# Designing a nanobody against a HicA family toxin

The target is a HicA family toxin from an Actinomycetes toxin-antitoxin system.

Target sequence: MTKRKDLIKTLSKHAQDNGLNMRVTEGKNHTRIWIGDKYTTIPRHTEIPNQFAKAILKQIGIEP

Starting nanobody, numbered sequentially along its chain: QVQLVESGGGSVQAGGSLRLSCAASGSISGFDMMGWYRQAPGKQRELVAAILSDGDLVYADFVKGRFTISRDNAKNTVYLQMNSLKPEDTAVYYCKAQEPIPPDIYLLNLYWGQGTQVTVSS

The predicted pose of the binder on its target:
Amino acid sequence: MTKRKDLIKTLSKHAQDNGLNMRVTEGKNHTRIWIGDKYTTIPRHTEIPNQFAKAILKQIGIEP
Amino acid sequence: QVQLVESGGGSVQAGGSLRLSCAASGSISGFDMMGWYRQAPGKQRELVAAILSDGDLVYADFVKGRFTISRDNAKNTVYLQMNSLKPEDTAVYYCKAQEPIPPDIYLLNLYWGQGTQVTVSS
Repeated sequence: MTKRKDLIKTLSKHAQDNGLNMRVTEGKNHTRIWIGDKYTTIPRHTEIPNQFAKAILKQIGIEP
Repeated sequence: QVQLVESGGGSVQAGGSLRLSCAASGSISGFDMMGWYRQAPGKQRELVAAILSDGDLVYADFVKGRFTISRDNAKNTVYLQMNSLKPEDTAVYYCKAQEPIPPDIYLLNLYWGQGTQVTVSS
């Protein structure tokens, strides 16, 4: 499991490290995140399955 | 499974206009986001415009008011009106749709069209 707050920190660090704007807004059942021109959504659960967290990172362009 | 079919691409002189359409095989009212992306030769695919389920609009900085995204839920179609076209807008334009994450399961569903060519001559 990956903590939602740690996933958000990873996304924020990526934006900062690459000089990209990060925008966070709330949708119906999820949090919407834009980093530059990349879009992803995050569930509001405190913990997120690791494979789903990896899919969120991949949408933003963060791959191992 | 949802299929997306783009149309309206073609060749136009600089300063001209085109209207792209993205027809979905099912209802679009349930998507979290629909948008247009483009990919020029040798470049990465980049966002052009998006429309969110709450009606919010997002445009890339290079659009600078030249393009307008809209949707018609009755026709299950999203449009991109492109005005004041420049040779730099030459690319394959792709439609994207993303479903919301369900409240009870971890499922991320993304759909892409096959693309439509836009060519802007100087």

Every structure here is a model, and every binding outcome is predicted from the modeled interface rather than measured.

## CDR1 and the CDR3 loop

Trial 1. What does Asp32Lys + Pro103Glu + Tyr106Phe do across CDR1 and CDR3?

Result: Predicted binding is weaker, and the variant has no reliable pose. Lysine puts a positive charge where Asp32 formed a salt bridge with target Arg32. Phenylalanine lacks the hydroxyl of Tyr106, which hydrogen-bonded to target His45 and the Glu47 backbone, while Pro103 only grazed the target. No substitution can be blamed individually.

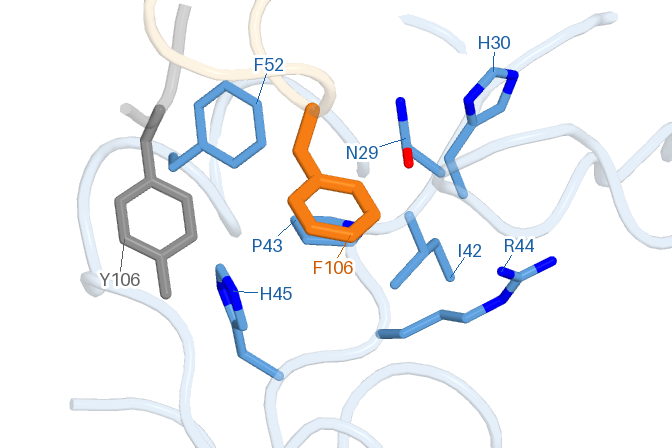
Tyr106Phe near target Pro43, His45 and Phe52, with the old side chain gray, the new one orange and target residues blue. Here and below, any dashes link polar atoms that lie close in one sampled model; only those that persist from model to model count as bonds in the text.

Trial 2. How does Leu110Gly, late in CDR3, fare?

Result: Predicted binding weakens. Leu110 rested against target Gln59, and the variant cannot be placed confidently. Glycine removes that side chain and may also loosen the loop.

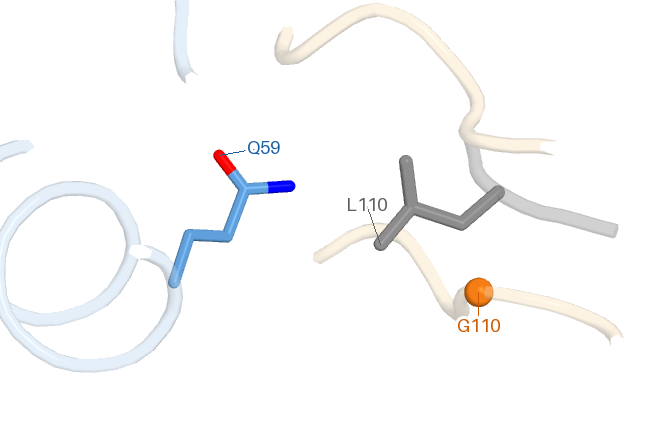
Leu110Gly beside target Gln59.

Trial 3. What about Leu110Phe?

Result: Predicted binding is about the same, so the start remains the running best. The ring lies against target Gln59 as leucine did, suggesting that extra bulk adds little.

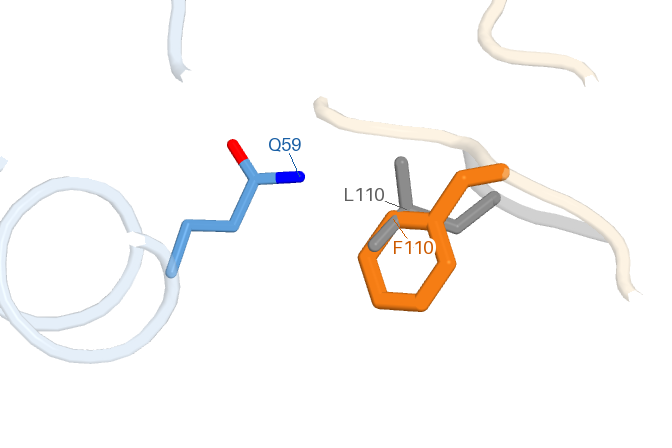
Leu110Phe beside target Gln59.

Trial 4. What follows from Ile101Pro in CDR3?

Result: There is little change in predicted binding. Ile101 touched target Thr41, Ile42 and Phe52, but the variant's pose is too uncertain to show whether proline does likewise.

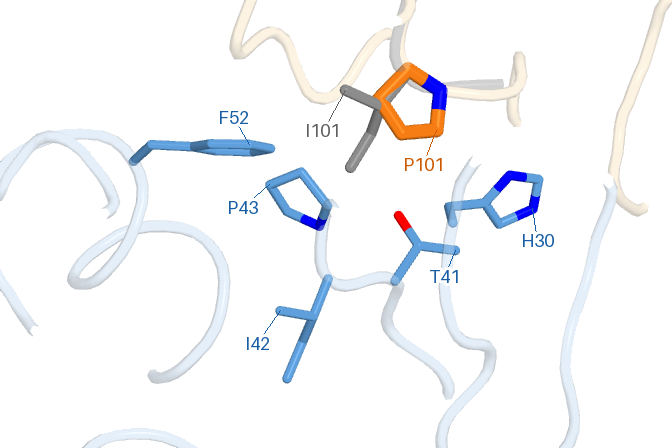
Ile101Pro near target Thr41, Ile42 and Phe52.

Trial 5. How does Glu99Asn affect the same loop?

Result: Predicted binding is much stronger, and this becomes the running best. Neither side chain touches the target steadily, but the pose shifts. Binder Tyr37 and Gln98 gain hydrogen bonds to the backbone of target Asp37 and Tyr39, respectively, and Met33 reaches target Trp34. Ile101 leaves target Thr41 and Ile42. Removing the charge or shortening the side chain may let the nanobody settle differently.

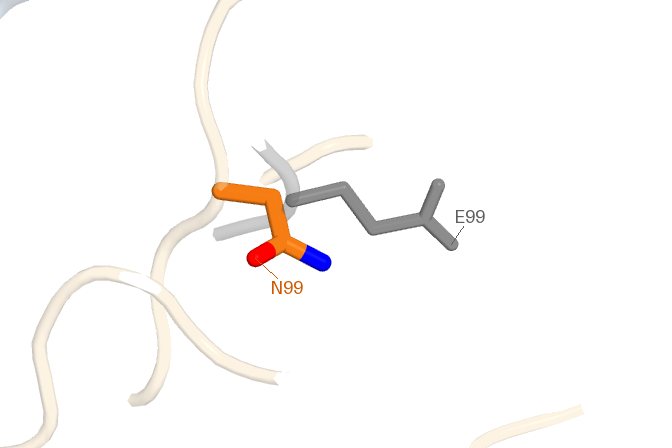
Glu99Asn, with no target residue close enough to draw.

## The target's strands around Trp34 and Tyr39

Trial 6. What does Val58Arg do in CDR2?

Result: Predicted binding holds level. Arginine keeps valine's contact with target Trp34 and adds a hydrogen bond to the target's Gly36 backbone, yet brings no clear gain and is not carried forward here.

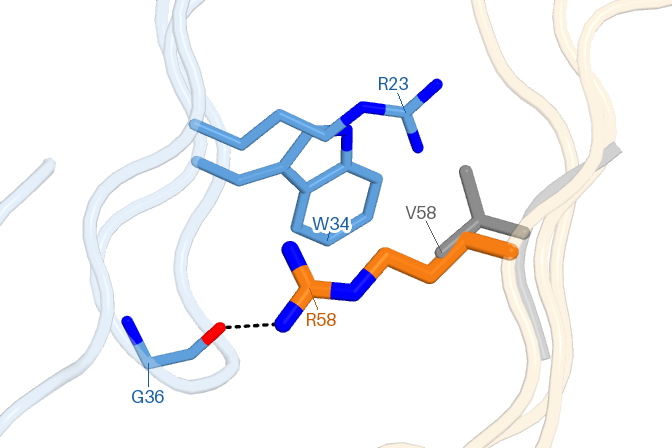
Val58Arg near target Arg23, Trp34 and Gly36.

Trial 7. What happens with Met33Ile in CDR1?

Result: Predicted binding is much weaker. Both side chains touch target Trp34 and Tyr39, so the contacts do not explain the drop. Flexible, unbranched methionine may fit these rings better.

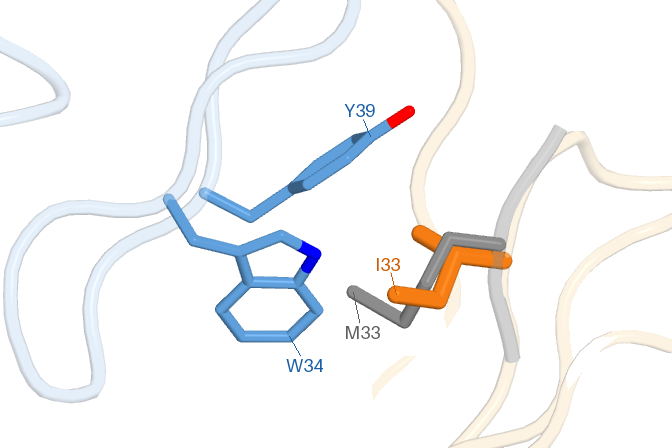
Met33Ile against target Trp34 and Tyr39.

Trial 8. How does Leu52Tyr fare in CDR2?

Result: The substitution weakens predicted binding. Tyrosine keeps leucine's contacts with target Arg32 and Tyr39 and hydrogen-bonds to target Trp34, but binder Ser53 loses its hydrogen bond to target Arg32. The larger ring may disturb its neighbors.

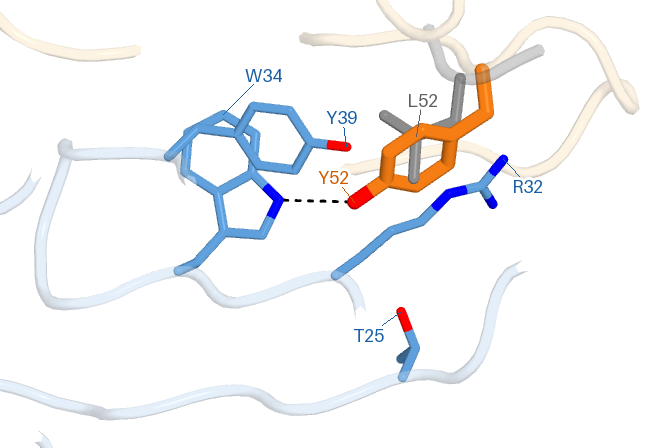
Leu52Tyr among target Arg32, Trp34 and Tyr39.

Trial 9. What does Met33Thr do?

Result: Predicted binding becomes much weaker, and no dependable pose emerges. Like isoleucine, threonine branches close to the backbone, and it probably lacks methionine's reach toward target Trp34 and Tyr39.

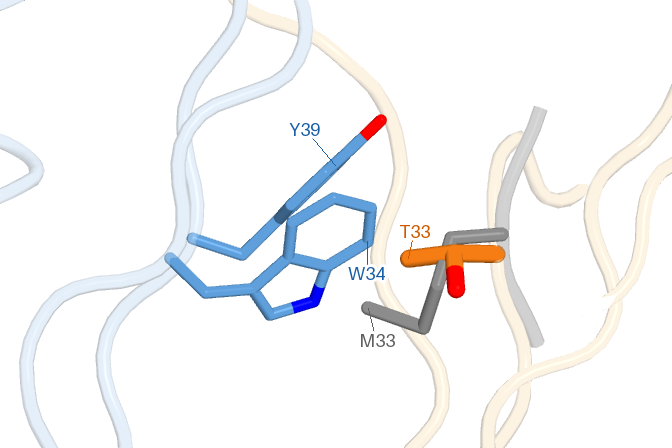
Met33Thr near target Trp34 and Tyr39.

Trial 10. What comes of Asp32Ser + Leu52Ile + Ser53Thr, spanning CDR1 and CDR2?

Result: The combination gives weaker predicted binding. Ser32 gives up aspartate's salt bridge to target Arg32 and its hydrogen bonds to target His30 and Tyr39. Ile52 keeps leucine's partners, Thr53 hydrogen-bonds to target Arg32 and Tyr39, and binder Asp56 now pairs with that arginine. These gains apparently cannot offset the losses, which include the Met33 and Ala50 contacts with target Trp34.

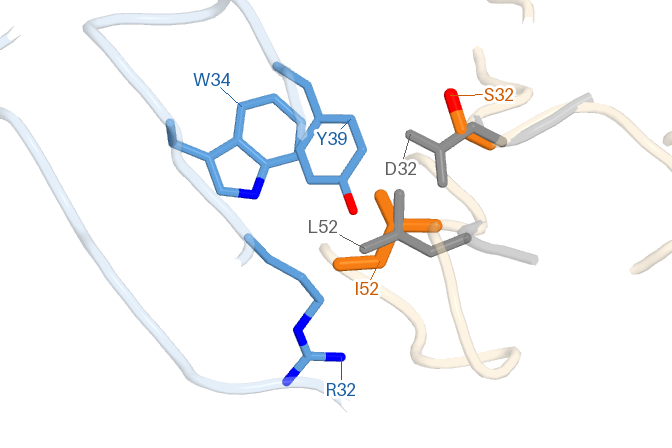
Leu52Ile and Asp32Ser near target Arg32, Trp34 and Tyr39.

Trial 11. And Leu52Ile alone?

Result: Predicted binding is essentially unchanged. Isoleucine still touches target Arg32 and Tyr39 and also meets Trp34. The previous loss therefore probably involved the other substitutions. Leucine stays.

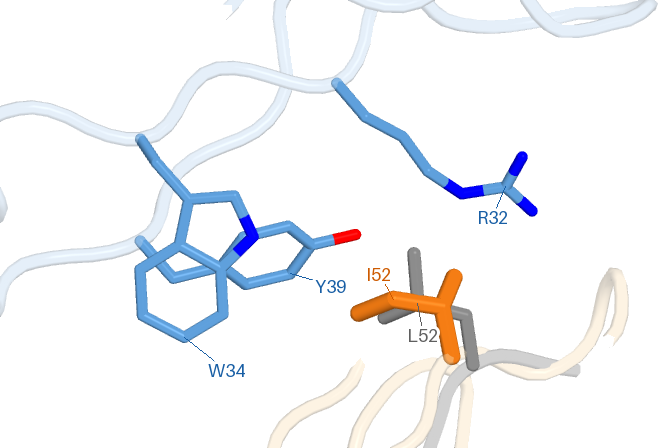
Leu52Ile against target Arg32, Trp34 and Tyr39.

## CDR contacts across the strands and helix

Trial 12. What does Leu52Tyr + Ile101Leu + Pro103Lys do across CDR2 and CDR3?

Result: Predicted binding is far weaker, with no trustworthy pose. In the running best, Ile101 sits against Phe52, Ala55, Ile56 and Gln59 on a target helix, while Pro103 only brushes Phe52. Leu52Tyr was unfavorable alone, and the CDR3 substitutions may compound that by reshaping the loop.

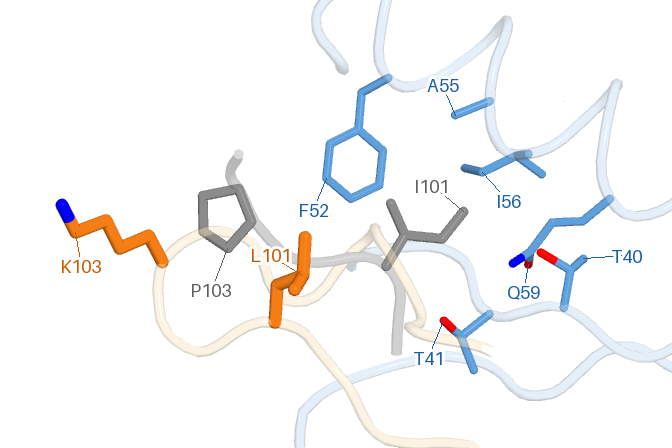
Ile101Leu and Pro103Lys near target Phe52, Ala55, Ile56 and Gln59.

Trial 13. How does Asp32Glu + Asp56Val + Val58Arg fare in CDR1 and CDR2?

Result: Predicted binding is stronger, and all three enter the running best. The longer Glu32 keeps aspartate's salt bridge and hydrogen bonds while also lying against target His30, Tyr39 and Thr41. Val56 skims target Arg32, where Asp56 had no steady contact, and Arg58 again bonds to the target's Gly36 backbone. The pose shifts, and Asn99 now hydrogen-bonds to target Thr41 and Gln59, though Met33 leaves target Trp34. Val58Arg was neutral alone, but the gain cannot be assigned to any one substitution.

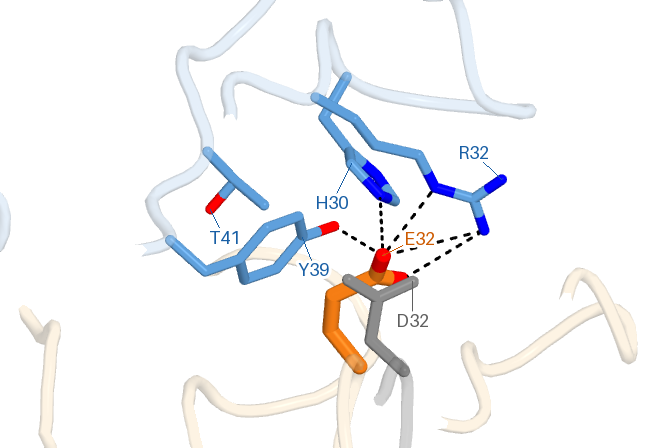
Asp32Glu among target His30, Arg32, Tyr39 and Thr41.

## CDR3 along the target's helix

Trial 14. What does Leu110Ser do in this setting?

Result: Predicted binding scarcely moves, and leucine is kept. Leu110 has no steady contact in this pose and serine only grazes target Gln59, so there seems little to lose.

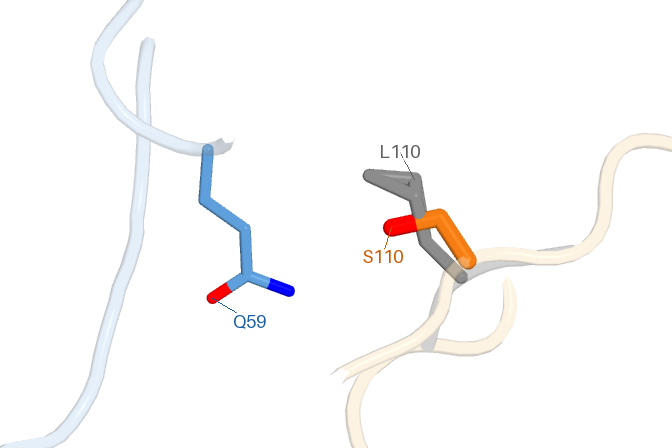
Leu110Ser beside target Gln59.

Trial 15. What about Ile105Leu in CDR3?

Result: Predicted binding stays similar. Ile105 touches target Pro43 and Phe52, whereas leucine makes no lasting contact, which suggests those contacts contribute little. Isoleucine remains.

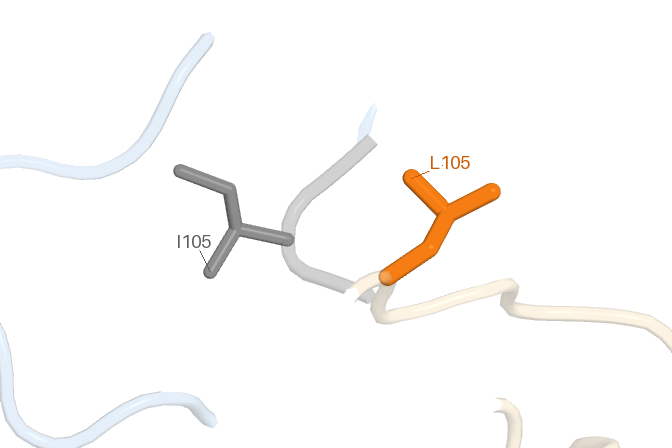
Ile105Leu, with no target residue within drawing range.

Trial 16. How does Tyr106Gly, next along the loop, fare?

Result: Predicted binding grows stronger, giving a new running best. By now Tyr106 only skims target Pro49 and Phe52, and glycine makes no steady contact. The contacts do not account for the gain, though dropping an underused ring may help the loop settle.

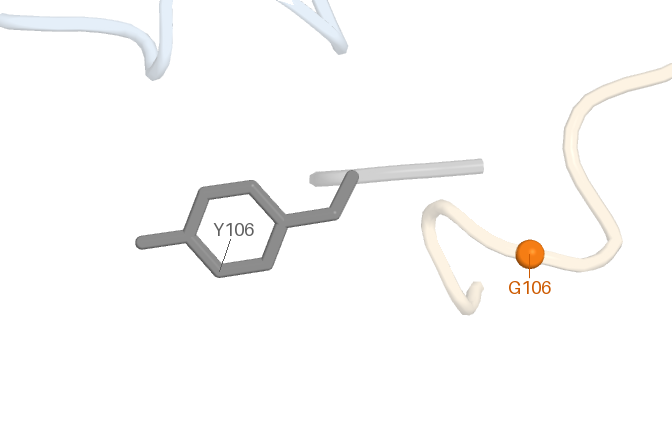
Tyr106Gly, with no target residue near enough to show.

## CDR1 and CDR2 at the strands

Trial 17. What follows from Met33Tyr + Leu52Ile + Arg58His?

Result: The variant has much weaker predicted binding and no reliable pose. Tyrosine puts a bulky ring where Met33 touched target Tyr39, and histidine may be too short for Arg58's bond to the target's Gly36 backbone. Leu52Ile was tolerated alone. Earlier trials make position 33 the likeliest cause, though it is not isolated here.

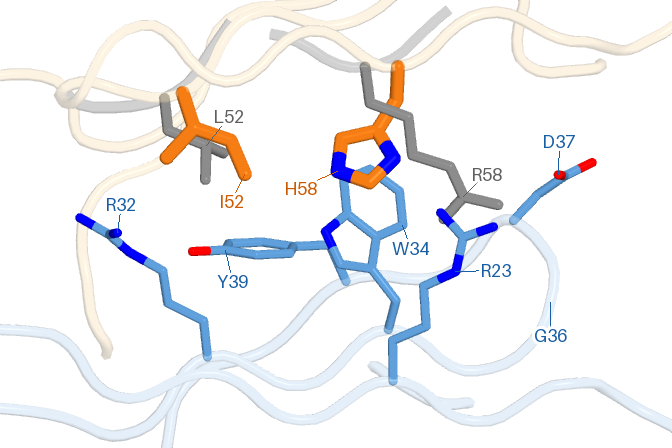
Arg58His and Leu52Ile near target Arg32, Trp34, Gly36 and Tyr39.

## The whole interface

The overall best comes from trial 16 and carries Asp32Glu + Asp56Val + Val58Arg + Glu99Asn + Tyr106Gly. Its predicted binding is much stronger than the start's, and its interface is modeled with confidence.

Final sequence: QVQLVESGGGSVQAGGSLRLSCAASGSISGFEMMGWYRQAPGKQRELVAAILSDGVLRYADFVKGRFTISRDNAKNTVYLQMNSLKPEDTAVYYCKAQNPIPPDIGLLNLYWGQGTQVTVSS

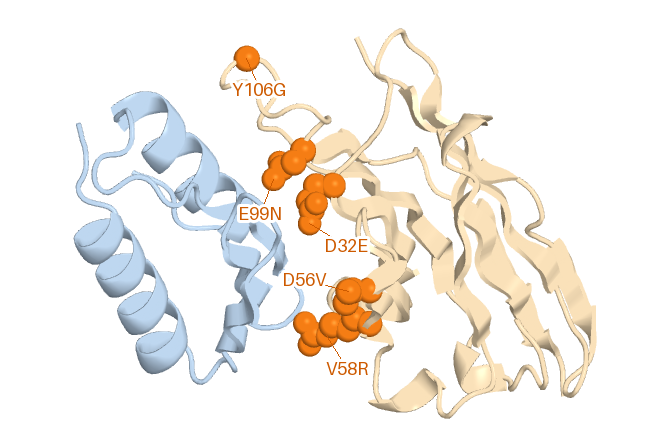
The final complex, with the target pale blue, the binder pale orange and side chains that differ from the start as orange spheres.

The predictions favor a binder that covers the target's Trp34 and Tyr39 with moderately sized nonpolar side chains: Met33, Leu47, Ala50 and leucine or isoleucine at 52. Acidic binder residues at 32 and 54 pair with target Arg32, while binder Tyr37, Leu47 and Arg58 hydrogen-bond to the backbone of the target's Gly36–Asp37 loop.

In CDR3, the models favor neutral amides, with Gln98 and Asn99 together bonding to target Tyr39, Thr41 and Gln59. Ile105 and Leu108 meet target Phe52, although position 105 tolerates change, and glycine is preferred to tyrosine at 106 in the later pose.

The predictions argue against replacing Met33, against tyrosine at 52, glutamate at 99 and glycine at 110, and, less firmly, against losing the acid at 32. An added hydrogen bond does not by itself mean stronger predicted binding, and positions with little or no target contact can still matter.